Antibody edits against a helix-turn-helix domain

An isoleucine stood out at this site, a hydrophobic side chain on a helix among charged neighbours. It belonged to the target, a helix-turn-helix type 11 domain-containing protein from Flavobacteriaceae.

Target sequence: MTTTNRKISQRKKVLDYLKNNIATGTMVCDAIGITQKSFTRIKRDLEKIGLLAEVKKKRCENTNRLAWYLTTNNDLVTEINNPY

Starting antibody Fv: VH: EVQLVESGAEVKKPGSSVKVSCKASGYTDDLDKTHWVRQAPGQGLEWMGGIVPGFGATYYAQKFQGRVTITADESTSTAYMELSSLRSEDTAVYYCARIKHDGKPISSVWGQGTTVTVSS VL: QSALTQPASVSGSLGQSVTISCTGTSSDVRALAYVSWYQQHPGKAPNLMIYETNRQSGVSNRFSGSKSGNTASLTISGLQAEDEADYYCSSGFDSSRRVFGGGTKLTVL

Predicted structure:
Amino acid sequence: MTTTNRKISQRKKVLDYLKNNIATGTMVCDAIGITQKSFTRIKRDLEKIGLLAEVKKKRCENTNRLAWYLTTNNDLVTEINNPY
Amino acid sequence: EVQLVESGAEVKKPGSSVKVSCKASGYTDDLDKTHWVRQAPGQGLEWMGGIVPGFGATYYAQKFQGRVTITADESTSTAYMELSSLRSEDTAVYYCARIKHDGKPISSVWGQGTTVTVSS
Amino acid sequence: QSALTQPASVSGSLGQSVTISCTGTSSDVRALAYVSWYQQHPGKAPNLMIYETNRQSGVSNRFSGSKSGNTASLTISGLQAEDEADYYCSSGFDSSRRVFGGGTKLTVL
């Protein structure tokens, strides 16, 4: 597997996980086994192309620290980025 | 600047498939989105689907779900749209369009269009 | 998916202003997410004029877009002969899906 294919696989895993799970970056990293550094880059790219939104800030289930809960669910992202 | 060149015109029989290519020249980014839009003679624009190669993400209009396959080859900067089980109603000009949301301003580049004619 | 409704045609005289509407269905309040306006001259590919409220580079400030409630509007002031074309609104959920309005033919009298 090339480095490019590995990057696409990680990107797709993050995208797919957050479609069905509203979660913090740490929770995503723990669930799919990627580094925080990789997640931060993937999150920024998803935000840039309008596929990810921040839902709310609350205590993370994994760290008990305040963190943004995130989503890539299409309906939620549209609602958050286009308030009526 | 980015330019998109589509493959040449096609004449197809009903029941066959067509695969249209869309090659980008110039600077490209795997986070760019490529959309496929068709226009039947005298009709409006109809979105078929799109792809974000950097995420391996494809999106299809429900009307075309099951008949259309959109792929990309990043090594050649080429996107492909394949439409199967062709009918006379699929006679149209098929456009690829690349849309960048990256930075400002937003840009949209269109291919020249590929005419597909489906006739018996 | 929700449909976008545009008038089939509009007309205006040289130098005047026209407005083209694009209305989403009432059952889908997000039908107007990421609204875009495209101009298409006969025999040519569409050209993006406005994304949300932002004009594309090189597009005259005579073109402006607005949105209120479930209706987006494209206003063209100071009509010129070359503005005669077809105009399409488009909407996309988070830019991952897109739908087009039926198109409006603008005739410059």

Binder residues are marked HC (heavy chain) or LC (light chain) and numbered sequentially along each chain; unmarked residues are the target's. All structures and binding effects came from computation, not measurement. Edits came in groups, so none could be judged alone.

Trial 1. The edits were LC valine 29 to proline, LC alanine 33 to glycine and LC phenylalanine 93 to proline. Between them, the original residues grazed Tyr84, Thr78 and Asn82. Predicted binding was far weaker than the starting design's, with no reliable pose. The altered backbone flexibility may have distorted the loops.

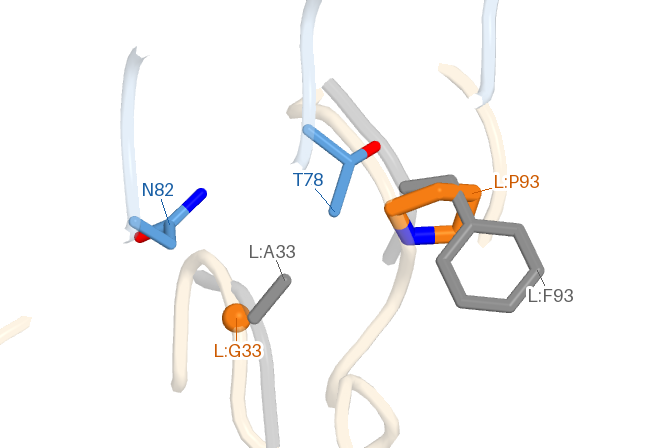
LC phenylalanine 93 to proline and LC alanine 33 to glycine, old side chains gray and new orange, with target Thr78 and Asn82 blue. In every panel, a dashed line is a polar contact in that particular model; only those that persist from model to model count as bonds in the text.

Trial 2. HC glycine 56 to aspartate came with HC aspartate 29 to serine, HC serine 108 to alanine and LC arginine 97 to tyrosine. Only the glycine had reached the target, brushing Ile8 and Lys12. Predicted binding was far stronger, and this became the running best. HC Asp56 lay against Lys12 with a backbone hydrogen bond, LC Tyr97 met Asn74, and LC Ala33 settled against Asn82. A negative charge beside the lysine plausibly helped.

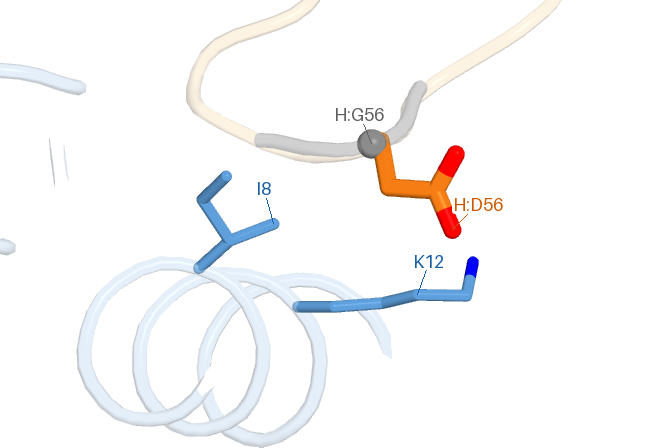
HC glycine 56 to aspartate, with Ile8 and Lys12.

Trial 3. HC valine 52 to isoleucine changed a residue that grazed Ile49, while HC proline 105 to lysine and LC phenylalanine 93 to asparagine changed residues then lacking stable contacts. The set was predicted to improve binding and was kept. HC Ile52 pressed against Ile49, its extra carbon perhaps filling a hydrophobic gap. LC Asn93 made faint contacts and LC Tyr34 gained Thr78, although HC Phe55 left Ile42 and Asp45.

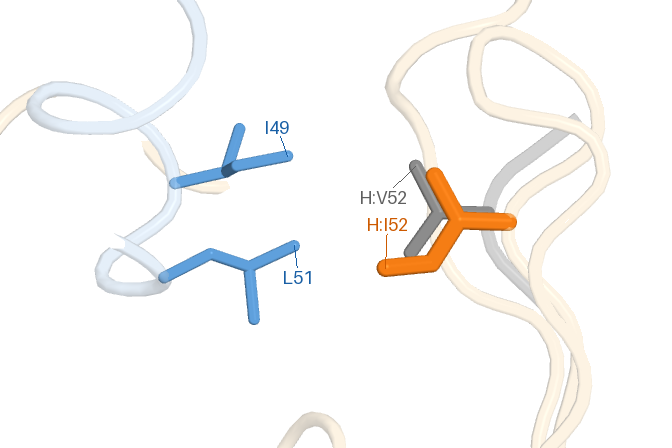
HC valine 52 to isoleucine, with Ile49 and Leu51.

Trial 4. Next came HC glycine 54 to tyrosine, HC histidine 101 to tryptophan and HC aspartate 102 to tryptophan. The glycine's backbone had hydrogen-bonded to Arg11, the histidine rested on Ile49, and the aspartate brushed Lys48. Predicted binding weakened sharply, and no credible pose emerged. The large rings probably crowded the helices.

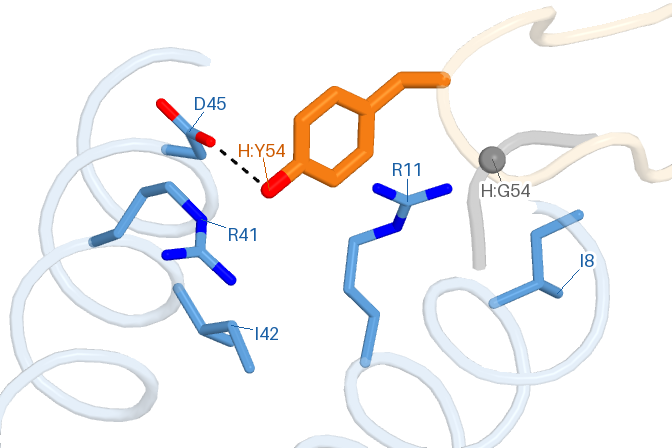
HC glycine 54 to tyrosine, with Ile8, Arg11 and Asp45.

Trial 5. HC leucine 31 to arginine joined LC alanine 33 to proline and LC tyrosine 34 to histidine. The leucine had touched Asp45, the alanine Asn82, and the tyrosine Thr78, Asn81 and Asn82. These edits were predicted to impair binding greatly. The binder's placement was uncertain, but the shorter histidine may have missed the tyrosine's hydrogen bond to Asn81.

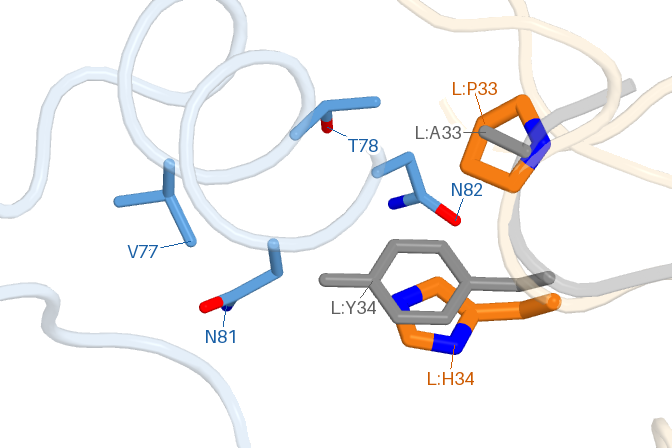
LC tyrosine 34 to histidine and LC alanine 33 to proline, overlaid beside Thr78, Asn81 and Asn82.

Trial 6. The edits were HC phenylalanine 55 to lysine, HC aspartate 102 to leucine, LC arginine 30 to glutamine and LC asparagine 93 to glycine. The phenylalanine had nestled among Arg11, Leu15, Leu46 and Ile49, and the arginine had paired with Asp75; the others touched only lightly. Predicted binding was much weaker, without a dependable pose. Lysine's charge likely suited that mostly hydrophobic patch poorly.

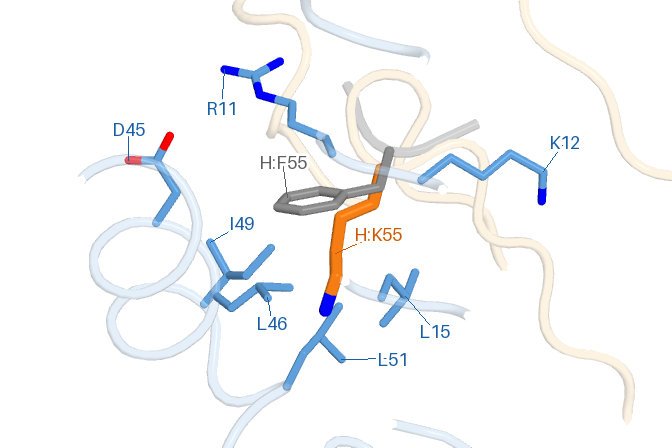
HC phenylalanine 55 to lysine, overlaid beside Leu15, Leu46 and Ile49.

Trial 7. This trial combined HC aspartate 30 to glutamine, HC lysine 33 to phenylalanine, HC isoleucine 52 to leucine and LC leucine 32 to valine. The aspartate had formed a salt bridge with Arg11, the lysine and isoleucine touched Ile49, and LC Leu32 had no partner. Predicted binding was weaker. HC Leu52 still met Ile49, but HC Phe33 and HC Phe55 did not, and HC Gln30 only hydrogen-bonded to Arg11. Lost packing and charge pairing may both have mattered.

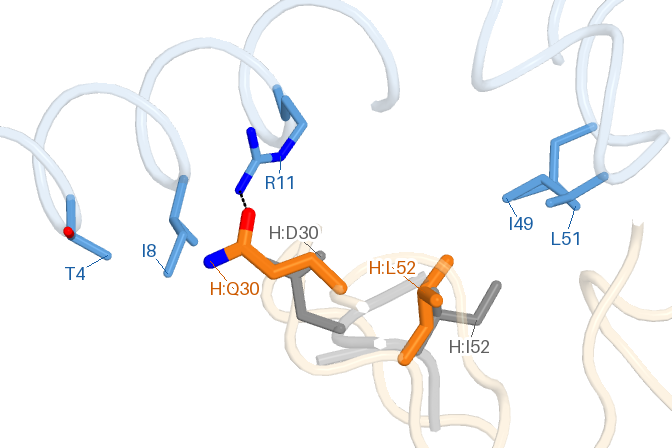
HC aspartate 30 to glutamine and HC isoleucine 52 to leucine, with Arg11 and Ile49.

Trial 8. LC arginine 30 to glycine accompanied LC alanine 31 to leucine and LC asparagine 93 to proline. The arginine had engaged Asp75 and Glu79, whereas the others merely skimmed the target. The combination was predicted to impair binding. LC Gly30 held nothing, the other new residues touched faintly, and LC Tyr34 lost packing with Asn81 and its hydrogen bond to Asn82, suggesting a loosened loop.

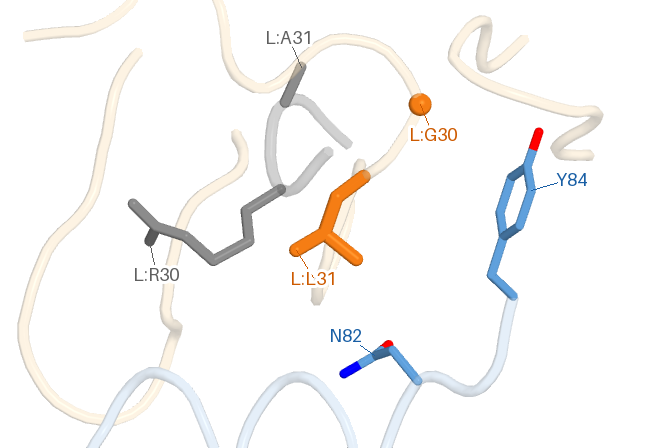
LC arginine 30 to glycine and LC alanine 31 to leucine, overlaid beside Asn82 and Tyr84.

Trial 9. HC leucine 31 to tyrosine, HC aspartate 56 to glutamate and LC serine 95 to lysine replaced residues touching Asp45, Lys12 and Leu51, respectively. Predicted binding was far weaker, leaving no trustworthy pose. Each side chain grew, perhaps beyond the room available.

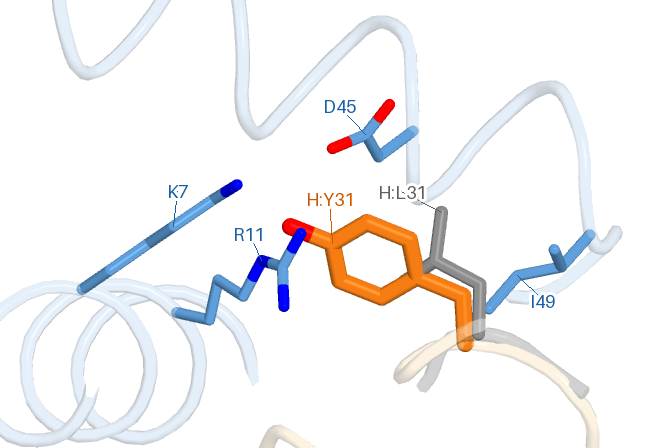
HC leucine 31 to tyrosine, overlaid beside Arg11, Asp45 and Ile49.

Trial 10. The edits were HC phenylalanine 55 to glutamine, HC histidine 101 to phenylalanine, LC arginine 30 to threonine and LC tyrosine 34 to asparagine. Both HC residues had touched Ile49, the arginine Asp75 and Glu79, and the tyrosine Thr78, Asn81 and Asn82. Binding was predicted to be much weaker, and the binder could not be placed reliably. Removing aromatic packing from both chains was a plausible cause.

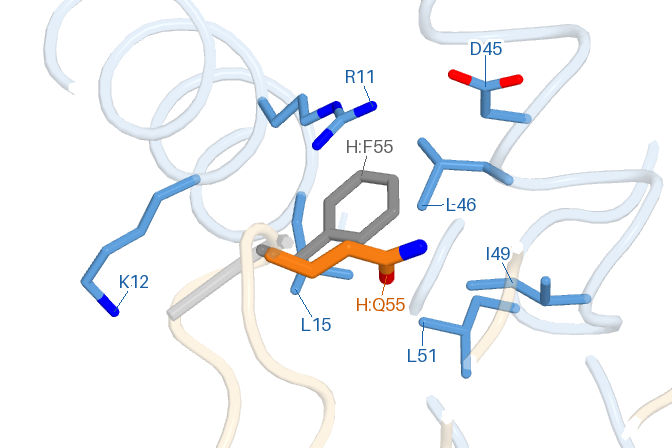
HC phenylalanine 55 to glutamine, overlaid beside Leu15, Leu46 and Ile49.

Trial 11. HC glycine 54 to arginine came with HC glycine 103 to leucine and LC arginine 30 to phenylalanine. The originals had bonded to Arg11, grazed Lys48 and paired with Asp75, respectively. Predicted binding weakened greatly, with no convincing pose. The new arginine may have crowded and repelled Arg11.

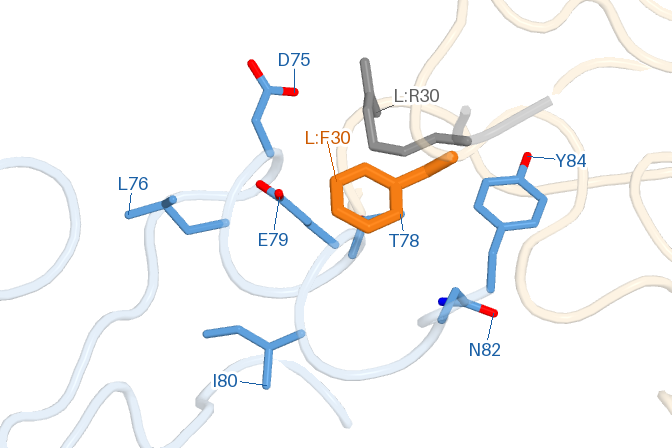
LC arginine 30 to phenylalanine, overlaid beside Asp75, Thr78 and Glu79.

Trial 12. HC lysine 100 to arginine, LC aspartate 94 to proline and LC arginine 98 to isoleucine changed residues without lasting target contacts. Predicted binding was stronger, making this the running best. The new residues also stayed clear, but LC Asn93 and LC Ser95 gained hydrogen bonds to the backbones of Gly50 and Ile49, respectively. HC Phe55 regained Asp45, while HC Lys33 lost its bond to Ile49. The effect seemed indirect, possibly through proline stiffening its loop.

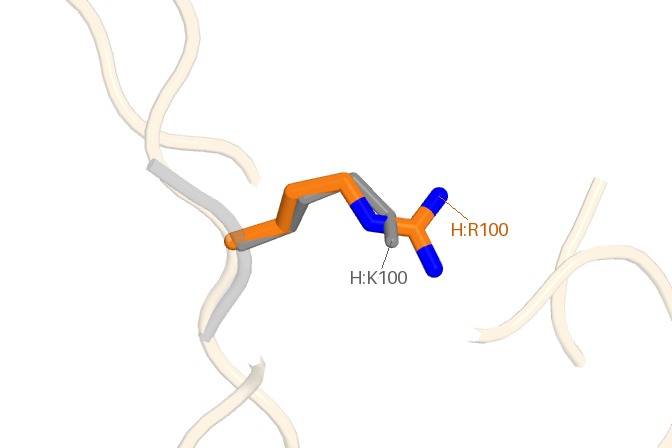
HC lysine 100 to arginine, with no target residue near enough to draw.

Trial 13. The edits were LC tyrosine 34 to leucine, LC asparagine 93 to phenylalanine, LC serine 95 to arginine and LC tyrosine 97 to phenylalanine. In order, the originals had hydrogen-bonded to Asn81, Gly50 and Ile49, and brushed Asn74. The set was predicted to impair binding severely. LC Phe93 found Thr78, and LC Arg95 reached Asn74, Val77 and Asn82, but this apparently could not offset losing the earlier hydrogen bonds.

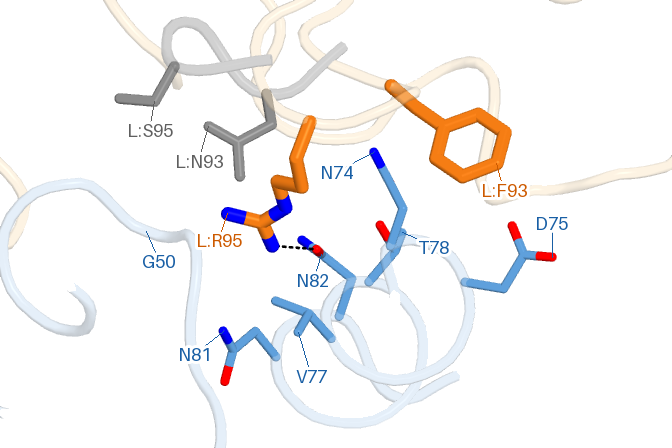
LC serine 95 to arginine and LC asparagine 93 to phenylalanine, overlaid beside Asn74, Val77 and Thr78.

Trial 14. HC proline 53 to alanine joined LC arginine 30 to glycine, LC tyrosine 97 to arginine and LC isoleucine 98 to arginine. The proline had grazed Ile8 and the tyrosine Asn74; LC Arg30 rested on Thr78, and the isoleucine had no partner. Predicted binding was far weaker. LC Gly30 and LC Arg97 lost contact, LC Val29 left Tyr84, and HC Phe55 left Asp45. These modest losses only partly explained the drop.

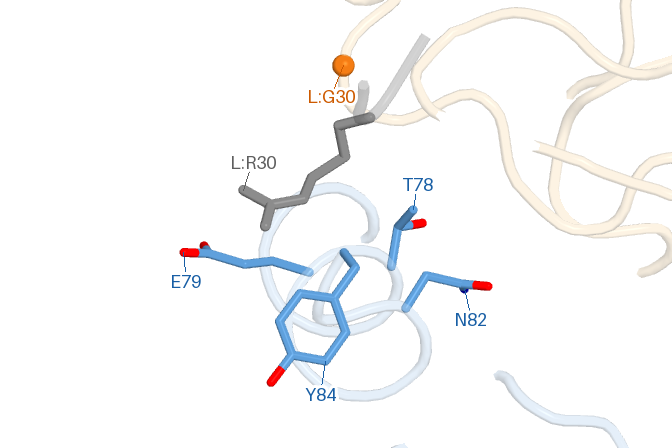
LC arginine 30 to glycine, with Thr78, Glu79 and Tyr84.

Trial 15. This trial combined HC isoleucine 52 to valine, HC aspartate 56 to glycine, LC tyrosine 34 to glycine and LC serine 95 to asparagine. Their partners had included Ile49, Lys12, Asn81 and Leu51, respectively. Much weaker binding was predicted. Contacts faded or vanished at every edited position, and HC His101 lost its packing against Ile49, so the losses probably added up.

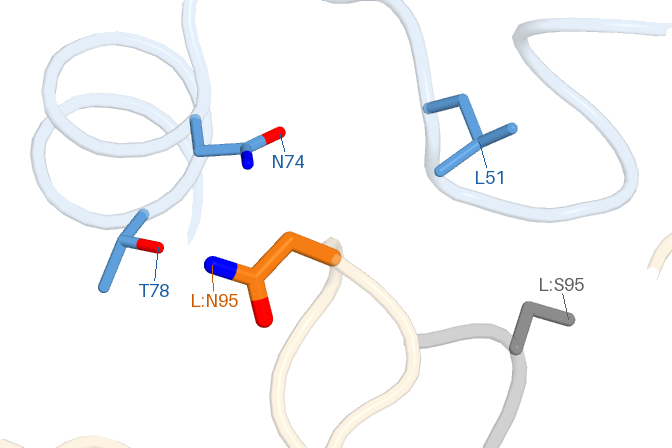
LC serine 95 to asparagine, overlaid beside Leu51, Asn74 and Thr78.

Trial 16. The edits were HC proline 53 to alanine, HC glycine 54 to serine, LC tyrosine 34 to glycine and LC tyrosine 97 to leucine. In order, the originals had grazed Ile8, bonded to Arg11, bonded to Asn81 and brushed Asn74. Predicted binding was weaker. HC Ser54 kept the backbone bond to Arg11 and added a side-chain bond. However, HC Asp30 lost its salt bridge, LC Gly34 held nothing and LC Ala33 left Asn82, which likely outweighed that gain.

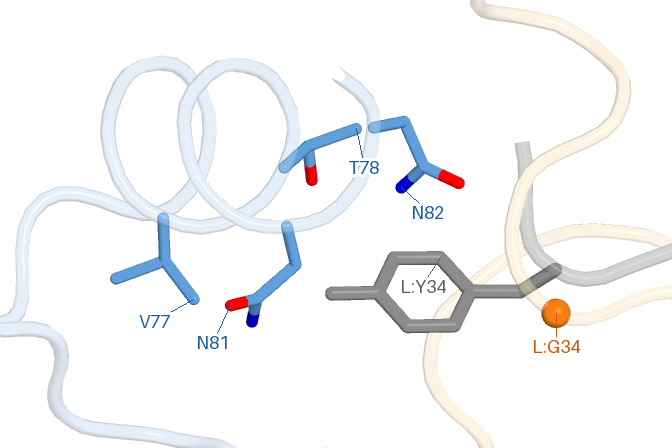
LC tyrosine 34 to glycine, with Thr78, Asn81 and Asn82.

The best design overall came from trial 12 and carried the edits of trials 2, 3 and 12. Its interface was modelled confidently, and its predicted binding was far stronger than the starting design's.

Final sequence: VH: EVQLVESGAEVKKPGSSVKVSCKASGYTSDLDKTHWVRQAPGQGLEWMGGIIPGFDATYYAQKFQGRVTITADESTSTAYMELSSLRSEDTAVYYCARIRHDGKKISAVWGQGTTVTVSS VL: QSALTQPASVSGSLGQSVTISCTGTSSDVRALAYVSWYQQHPGKAPNLMIYETNRQSGVSNRFSGSKSGNTASLTISGLQAEDEADYYCSSGNPSSYIVFGGGTKLTVL

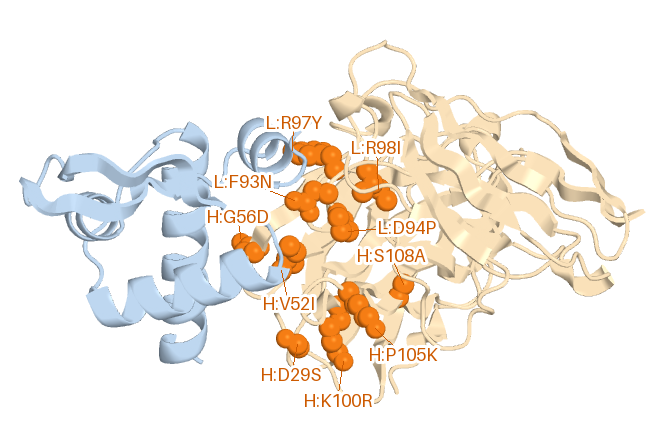
The final complex, target pale blue and binder pale orange, with side chains that differ from the start as orange spheres.

The predictions favored covering Ile49 and its hydrophobic neighbours with an aromatic HC Phe55, a branched HC Ile52 and the ring of HC His101. They favored acidic HC Asp30 and HC Asp56 beside Arg11 and Lys12, a small residue at HC 54 and leucine at HC 31. On the other chain, they favored LC Tyr34 against Thr78, Asn81 and Asn82, a long LC Arg30 nearby, and compact, polar LC Asn93 and LC Ser95 bonding to the target's backbone. Though no edit was isolated, they disfavored sets that put polar residues at HC 55, added bulk at HC 31 or HC 54, or replaced LC Arg30 or LC Tyr34.